# Mutational analysis of a minibinder against a bacterial ATP-binding protein

An aspartate, set in a strand among leucines and valines, is the most distinctive residue of the site examined here. The target is a bacterial ATP-binding protein, possibly a single domain of it, and the binder is a helical minibinder of 74 residues. All structures and binding outcomes below are computed, and none comes from a measurement.

Target sequence: MTVSLADVLIHIDETLSAEDRSDVEGLLRDVEGVVSVHNPEDRPHLTLVGYRPDVTDAGTLLQGIRAKGVHAQMVGL

Starting binder sequence: HNELSEEELREMQDQFGKEVWDLAEELVEQSKTEEEAMRKFAKYVEAFERKFGASRESILRLGRKIIRALMKYQ

The two are predicted to dock like this:
Amino acid sequence: MTVSLADVLIHIDETLSAEDRSDVEGLLRDVEGVVSVHNPEDRPHLTLVGYRPDVTDAGTLLQGIRAKGVHAQMVGL
Amino acid sequence: HNELSEEELREMQDQFGKEVWDLAEELVEQSKTEEEAMRKFAKYVEAFERKFGASRESILRLGRKIIRALMKYQ
Repeated sequence: MTVSLADVLIHIDETLSAEDRSDVEGLLRDVEGVVSVHNPEDRPHLTLVGYRPDVTDAGTLLQGIRAKGVHAQMVGL
Repeated sequence: HNELSEEELREMQDQFGKEVWDLAEELVEQSKTEEEAMRKFAKYVEAFERKFGASRESILRLGRKIIRALMKYQ
């Protein structure tokens, strides 16, 4: 079976600590359908998420991040 | 293409995202506009297709997302 993959690039307005960024990465990795999470050290406000679009979607991921109380949006559109 | 395990897919997608990101950063540093950076990025699409099995469209879409964001959030 061939797996479809999608990507979303998310910007978080707040300057989060390394610990808080790690918490965000962890919550994203725990979402069923998420296969990769990349938050570069030199771009702490940007996170690239790879996911299975037949399992989840970018809106669900964004909602999960916003539930942490941060201002976040999809970028690079 | 053979079916991939979940772990293999995760590893491949992680490496794919990292490599596109690293290249995009380099190209943005060498370019004045998004269009210039995208023209340079397009030269690598075939290599990404061969290495990761991703479609041309998905590679270009990902590259554009990253390049556009890097140009905006420098």

In the starting model, binder helices 1 and 3 lie against the target's strands and neighbouring loops. Each round mutates the running best, which is initially the starting design.

## Round 1: Asp14His+Gln74Trp

Binder Asp14, in helix 1, rests on target Ser36, while the binder's terminal loop residue, Gln74, only grazes target Arg43. The predicted effect of Asp14His+Gln74Trp on binding, judged against the running best, is a reduction. The variant cannot be placed reliably on the target, and neither mutation can be singled out. Both are discarded.

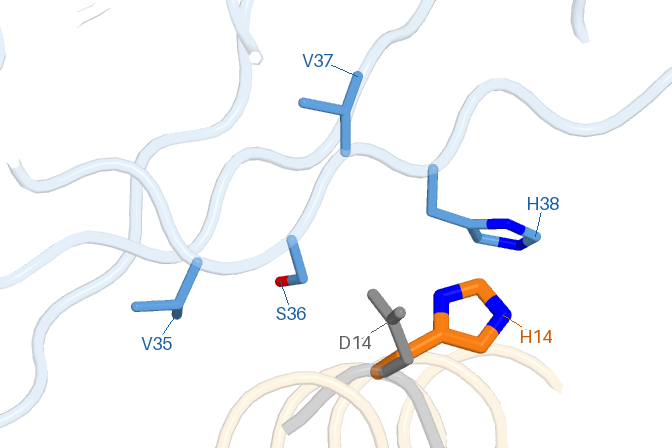
Asp14His is shown with the old side chain in gray, the new one in orange, and target Val35, Ser36, Val37 and His38 in blue. Throughout, dashed lines are the polar contacts of just the one model drawn; the text counts only contacts that most of the models share.

## Round 2: Ala69Ile

Binder Ala69, in helix 3, lightly brushes target Leu9, Leu46 and Val75. Predicted binding by the Ala69Ile variant trails that of the running best by a wide margin. No dependable bound structure emerges, but a branched side chain may be too bulky where the helix approaches the target. Alanine stays.

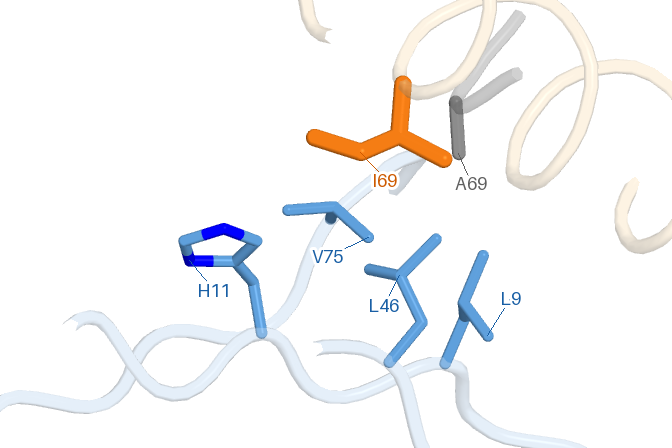
Ala69Ile is shown with target Leu9, His11, Leu46 and Val75.

## Round 3: Gln13Arg

Binder Gln13, in helix 1, lies against target Leu5, Val35 and Ser36 and hydrogen-bonds to target Asp7. With Gln13Arg, the binder is predicted to be looser than the running best. Its placement is uncertain, although a charged group plausibly suits this partly nonpolar patch poorly. The mutation is dropped.

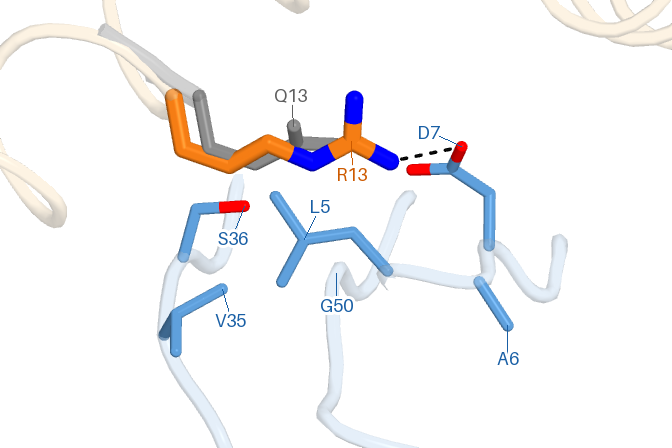
Gln13Arg is shown with target Leu5, Asp7, Val35 and Ser36.

## Round 4: Gln13Tyr+Lys65Leu

Binder Gln13 has the contacts just described, and binder Lys65, in helix 3, touches target Gly76 and hydrogen-bonds to the backbone of target Asp7. Against the target, the Gln13Tyr+Lys65Leu variant is predicted to perform better than the running best.

Binder Tyr13 covers target Met1, Leu5 and Val35, and binder Leu65 lies along target Asp7, Val8, Leu9 and Gly76. Elsewhere, binder Asp14 gains a salt bridge to target Arg29, while binder Arg68 stops packing against target Leu77. Added nonpolar burial probably outweighs the lost hydrogen bonds, though the credit cannot be divided between the mutations. Both are carried forward.

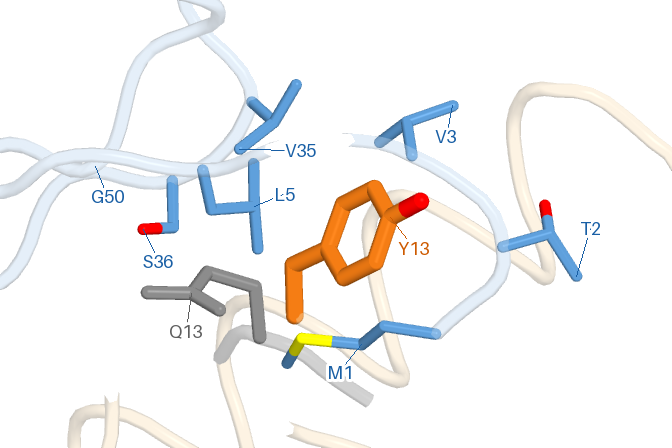
Gln13Tyr is shown with target Met1, Val3, Leu5, Val35 and Ser36.

## Round 5: Ser58Tyr

Binder Ser58, in helix 3, makes no persistent contact with the target. The computed effect of Ser58Tyr on binding, judged against the running best, is a large improvement. The tyrosine lies against target Leu5 and Asp7 and hydrogen-bonds to the latter. A ring tipped with a hydroxyl appears well matched to these adjacent nonpolar and acidic residues. The mutation is kept.

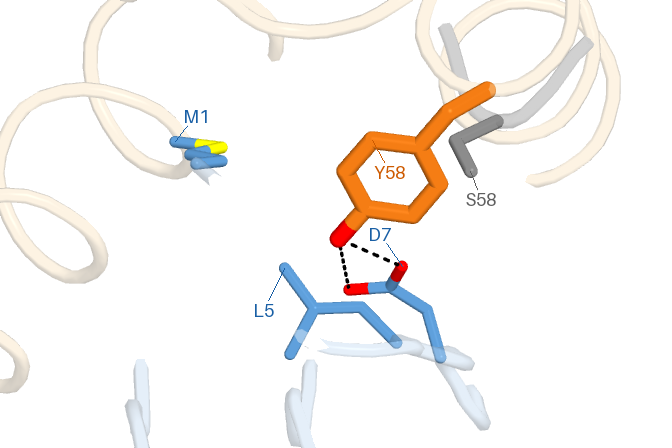
Ser58Tyr is shown with target Met1, Leu5 and Asp7.

## Round 6: Asp14Asn

Binder Asp14 now pairs with target Arg29, touches target Ser36 and hydrogen-bonds to the backbone of target Val37. Modelled binding by the Asp14Asn variant trails that of the running best. Asparagine preserves the latter contacts but loses the salt bridge, suggesting that the negative charge matters. Binder Arg10 moves away from the like charge of target Arg29 and onto target Val35, apparently without compensating. Aspartate is retained.

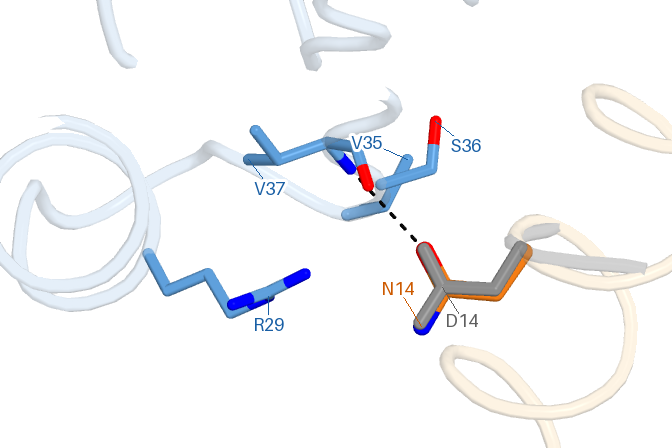
Asp14Asn is shown with target Arg29, Val35, Ser36 and Val37.

## Round 7: Phe16Leu

Binder Phe16, in helix 1, leans on target Met1. With Phe16Leu, binding is expected to be roughly on par with the running best. Leucine has no lasting target contact, so the ring's contact seems dispensable, although binder Arg10 also shifts as in round 6. The running best is unchanged.

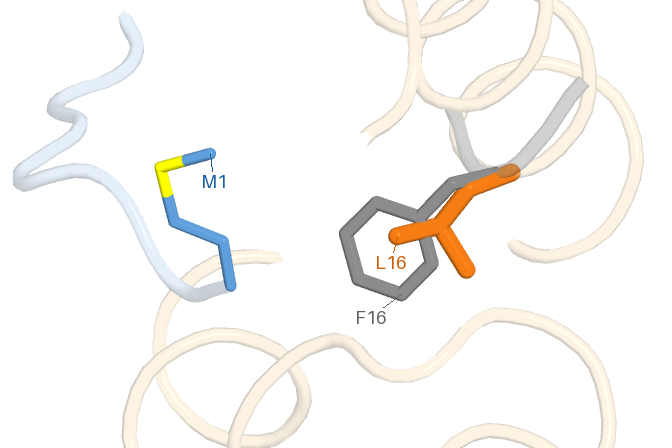
Phe16Leu is shown with target Met1.

## Round 8: Tyr58Ile

Binder Tyr58 contacts target Leu5 and Asp7, with a hydrogen bond to the aspartate. Against the target, the Tyr58Ile variant is predicted to perform far worse than the running best. Isoleucine reaches only target Leu5, and binder Ile66 loses contact with target Leu48. Like serine, isoleucine fails to engage target Asp7, which suggests that this interaction supplies much of tyrosine's advantage. Tyrosine stays.

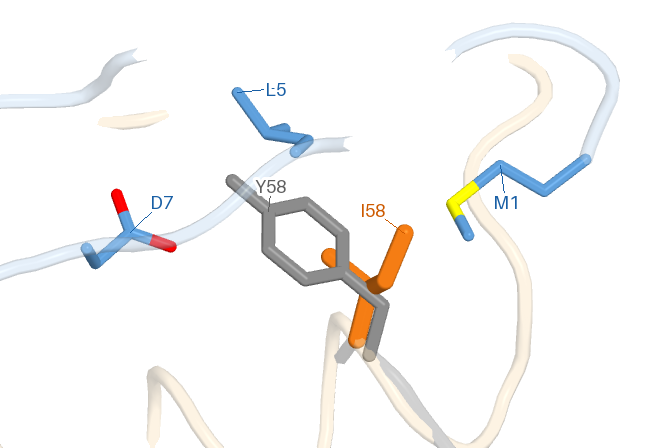
Tyr58Ile is shown with target Met1, Leu5 and Asp7.

## Round 9: Phe16Tyr

Phe16Tyr adds a hydroxyl to the binder ring that touches target Met1. Its predicted effect on binding, judged against the running best, is a reduction. That contact disappears, but leucine loses it too with no clear penalty, so the contacts do not explain the result. Phenylalanine is retained.

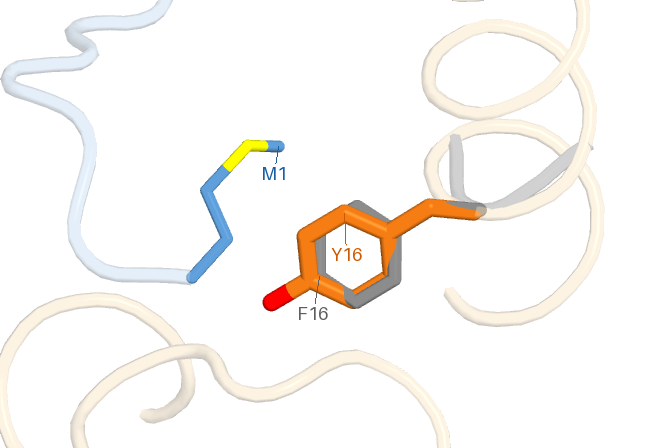
Phe16Tyr is shown with target Met1.

## Round 10: Ala54Arg+Arg61Gln

Binder Ala54, in a loop, just reaches target Met1, and binder Arg61, in helix 3, hydrogen-bonds to the backbone of target Leu5. Computed binding by the Ala54Arg+Arg61Gln variant falls short of that of the running best. Binder Arg54 settles on target Leu5, whereas binder Gln61 has no stable target partner. The new packing may not repay the lost hydrogen bond, but the mutations are not tested separately. Neither is kept.

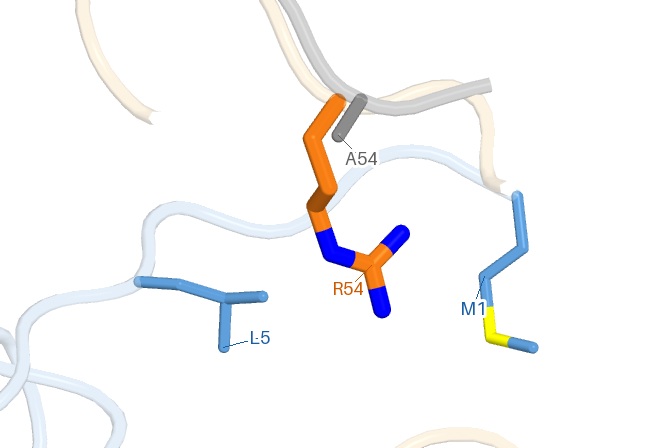
Ala54Arg is shown with target Met1 and Leu5.

## Round 11: Asp14Ile

Asp14Ile replaces the binder aspartate that engages target Arg29, Ser36 and Val37. The binder is predicted to be much looser than the running best. Isoleucine still touches target Ser36 but forms neither the salt bridge nor the backbone hydrogen bond, which may be why it fares worse than asparagine. New contacts from binder Arg10 to target Val34 and Val35 do not rescue the variant, which is discarded.

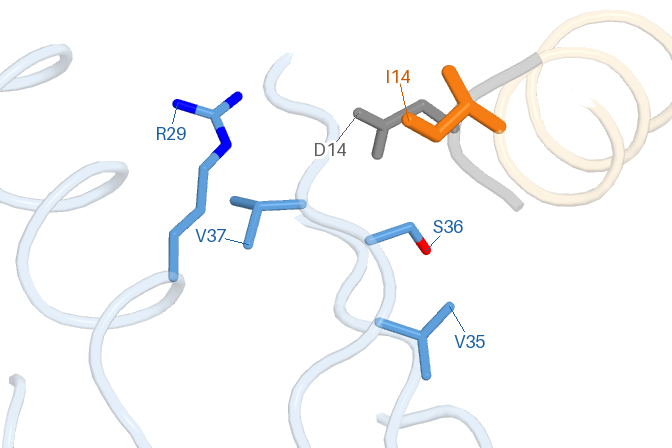
Asp14Ile is shown with target Arg29, Val35, Ser36 and Val37.

## Round 12: Leu62Asn

Binder Leu62, in helix 3, sits against target Asp7 and Leu48. The Leu62Asn variant is predicted to perform far worse against the target than the running best. No trustworthy complex is obtained, but burying a polar amide against a target leucine would probably be costly. Leucine stays.

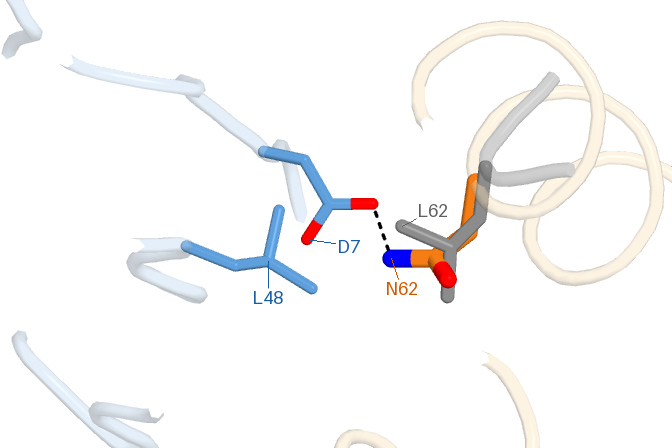
Leu62Asn is shown with target Asp7 and Leu48.

## Round 13: Tyr13Arg

Binder Tyr13 spans target Met1, Leu5 and Val35. The modelled effect of Tyr13Arg on binding, judged against the running best, is a large reduction. Arginine touches only target Val35, and binder Leu70 parts from target Arg43. As in round 3, a charged side chain seems ill suited to this patch. The mutation is dropped.

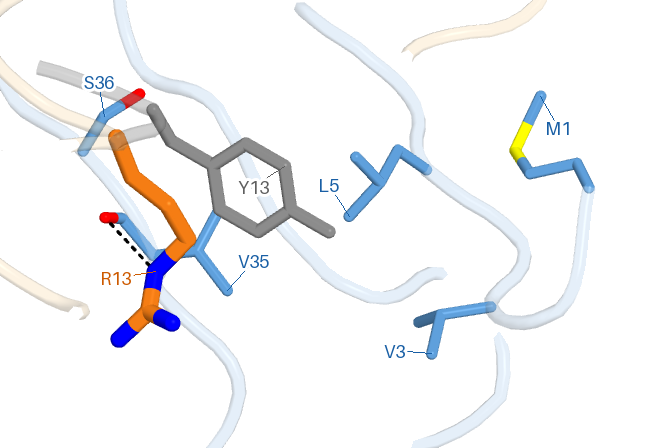
Tyr13Arg is shown with target Met1, Val3, Leu5, Val35 and Ser36.

## Round 14: Glu25Lys+Leu65Ala

Binder Glu25, in helix 1, forms a salt bridge with target Arg43 but lies near the like charge of target Asp42. Binder Leu65 covers target Asp7, Val8, Leu9 and Gly76. Predicted binding by the Glu25Lys+Leu65Ala variant lags far behind that of the running best.

Binder Lys25 pairs with target Asp42 instead, and binder Ala65 retains only target Gly76. Binder Asp14 also loses its hydrogen bond to target Val37, and binder Ile66 its contact with target Leu48. Reduced strand coverage is a plausible cause, but the charge reversal may contribute. Both mutations are discarded.

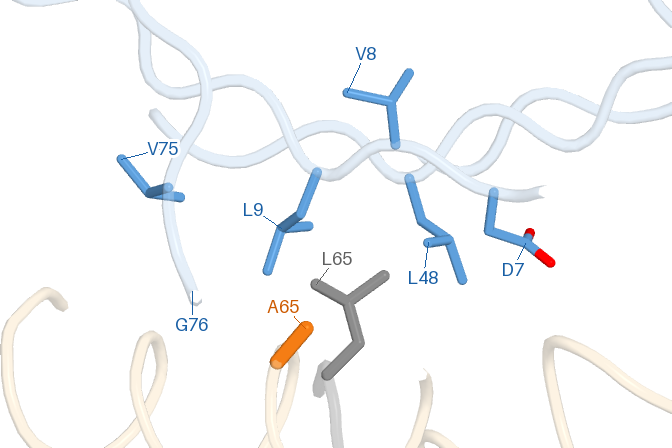
Leu65Ala is shown with target Asp7, Val8, Leu9 and Gly76.

## Round 15: Tyr13Met

Tyr13Met replaces the binder ring lying on target Met1, Leu5 and Val35. The binder is expected to be looser than the running best. Methionine holds target Leu5 and Val35 but misses target Met1, suggesting that a flexible nonpolar chain covers the patch less fully than a ring. Tyrosine is retained.

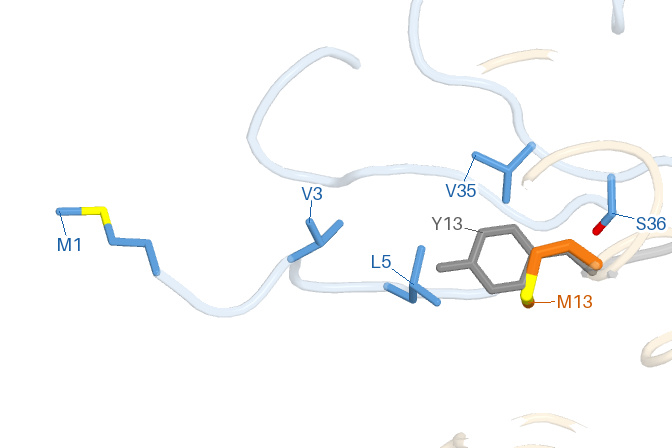
Tyr13Met is shown with target Met1, Val3, Leu5, Val35 and Ser36.

## Round 16: Lys18Arg

Binder Lys18, in helix 1, rests against target His38. Against the target, the Lys18Arg variant is predicted to perform far better than the running best. Arginine keeps the same partner, while binder Arg68 gains packing and a backbone hydrogen bond with target Leu77. The flat guanidinium group may fit the histidine ring better, but the contacts alone do not clearly explain so large a gain. The mutation is carried forward.

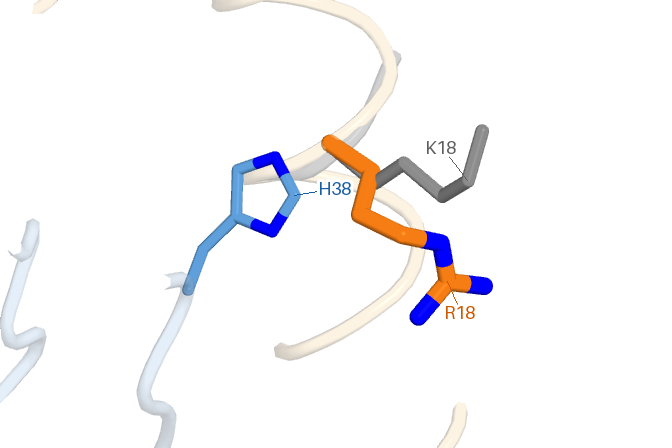
Lys18Arg is shown with target His38.

## Round 17: Phe16Ile+Leu65Trp

Binder Phe16 touches target Met1, and binder Leu65 fits against target Asp7, Val8, Leu9 and Gly76. The predicted effect of Phe16Ile+Leu65Trp on binding, judged against the running best, is a large reduction. The bound arrangement is unresolved. Tryptophan may be too large for the space, though its effect is not isolated from that of isoleucine. Neither mutation is kept.

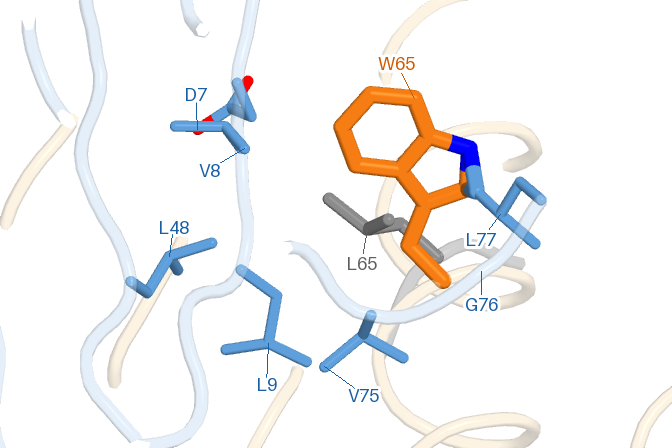
Leu65Trp is shown with target Asp7, Val8, Leu9, Gly76 and Leu77.

## Round 18: Tyr13Met

Tyr13Met is now made in the binder carrying Arg18, where the tyrosine still covers target Met1, Leu5 and Val35. Computed binding by this variant falls far below that of the running best. Methionine retains only target Val35. Binder Met12 and Phe16 also lose target Met1, and binder Leu65 loses target Gly76, so the ring may help to hold surrounding contacts in place. The mutation is discarded.

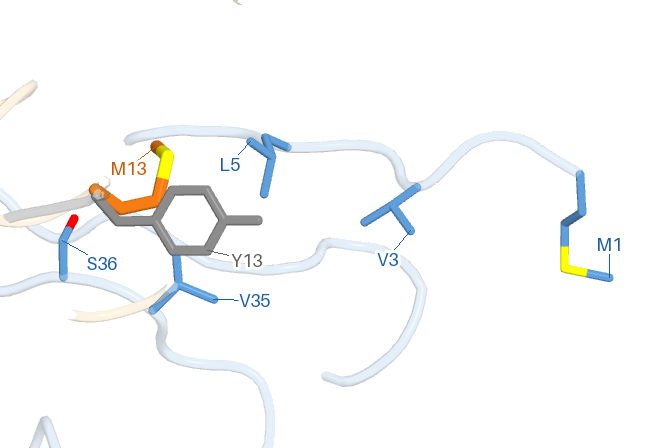
Tyr13Met is shown with target Met1, Val3, Leu5, Val35 and Ser36.

## The resulting design and the target's preferences

The overall best design is that of round 16, carrying Gln13Tyr+Lys18Arg+Ser58Tyr+Lys65Leu. It is predicted to bind far better than the starting design, and its interface is modelled with confidence.

Final binder sequence: HNELSEEELREMYDQFGREVWDLAEELVEQSKTEEEAMRKFAKYVEAFERKFGASREYILRLGRLIIRALMKYQ

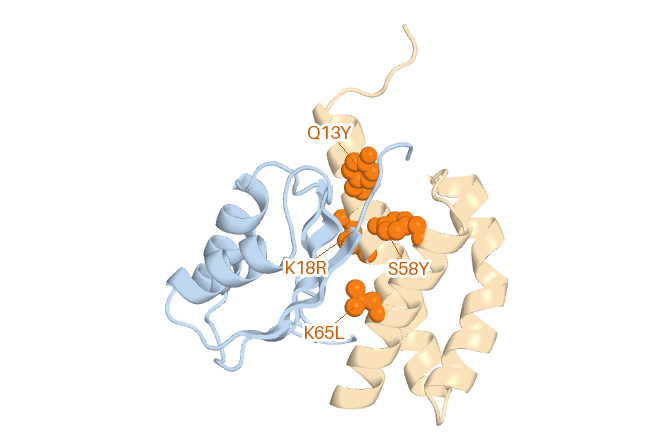
The whole final complex is shown with the target in pale blue, the binder in pale orange, and side chains that differ from the start as orange spheres.

On binder helix 1, the predictions favor tyrosine at position 13 over the nonpolar patch of target Met1, Leu5 and Val35, aspartate at 14 opposite target Arg29, and arginine at 18 against target His38. On helix 3, they favor tyrosine at 58 to hydrogen-bond with target Asp7, leucines at 62 and 65 to cover the strands, and a small residue at 69. Binder Trp21, lying among target Leu9, His38, Pro40, Arg43, Leu46 and Leu48, and binder Tyr73, against target His11, Leu46 and Val75, also appear central, although neither is tested by mutation.

In the binder, the predictions disfavor arginine or methionine at position 13, loss of the negative charge at 14, side chains at 58 that miss target Asp7, a polar amide at 62 and branched bulk at 69. Much smaller or larger residues at 65 are also suspect, on the evidence of paired mutations only. Position 16 accepts leucine about as well as phenylalanine, but tyrosine there is predicted to weaken binding.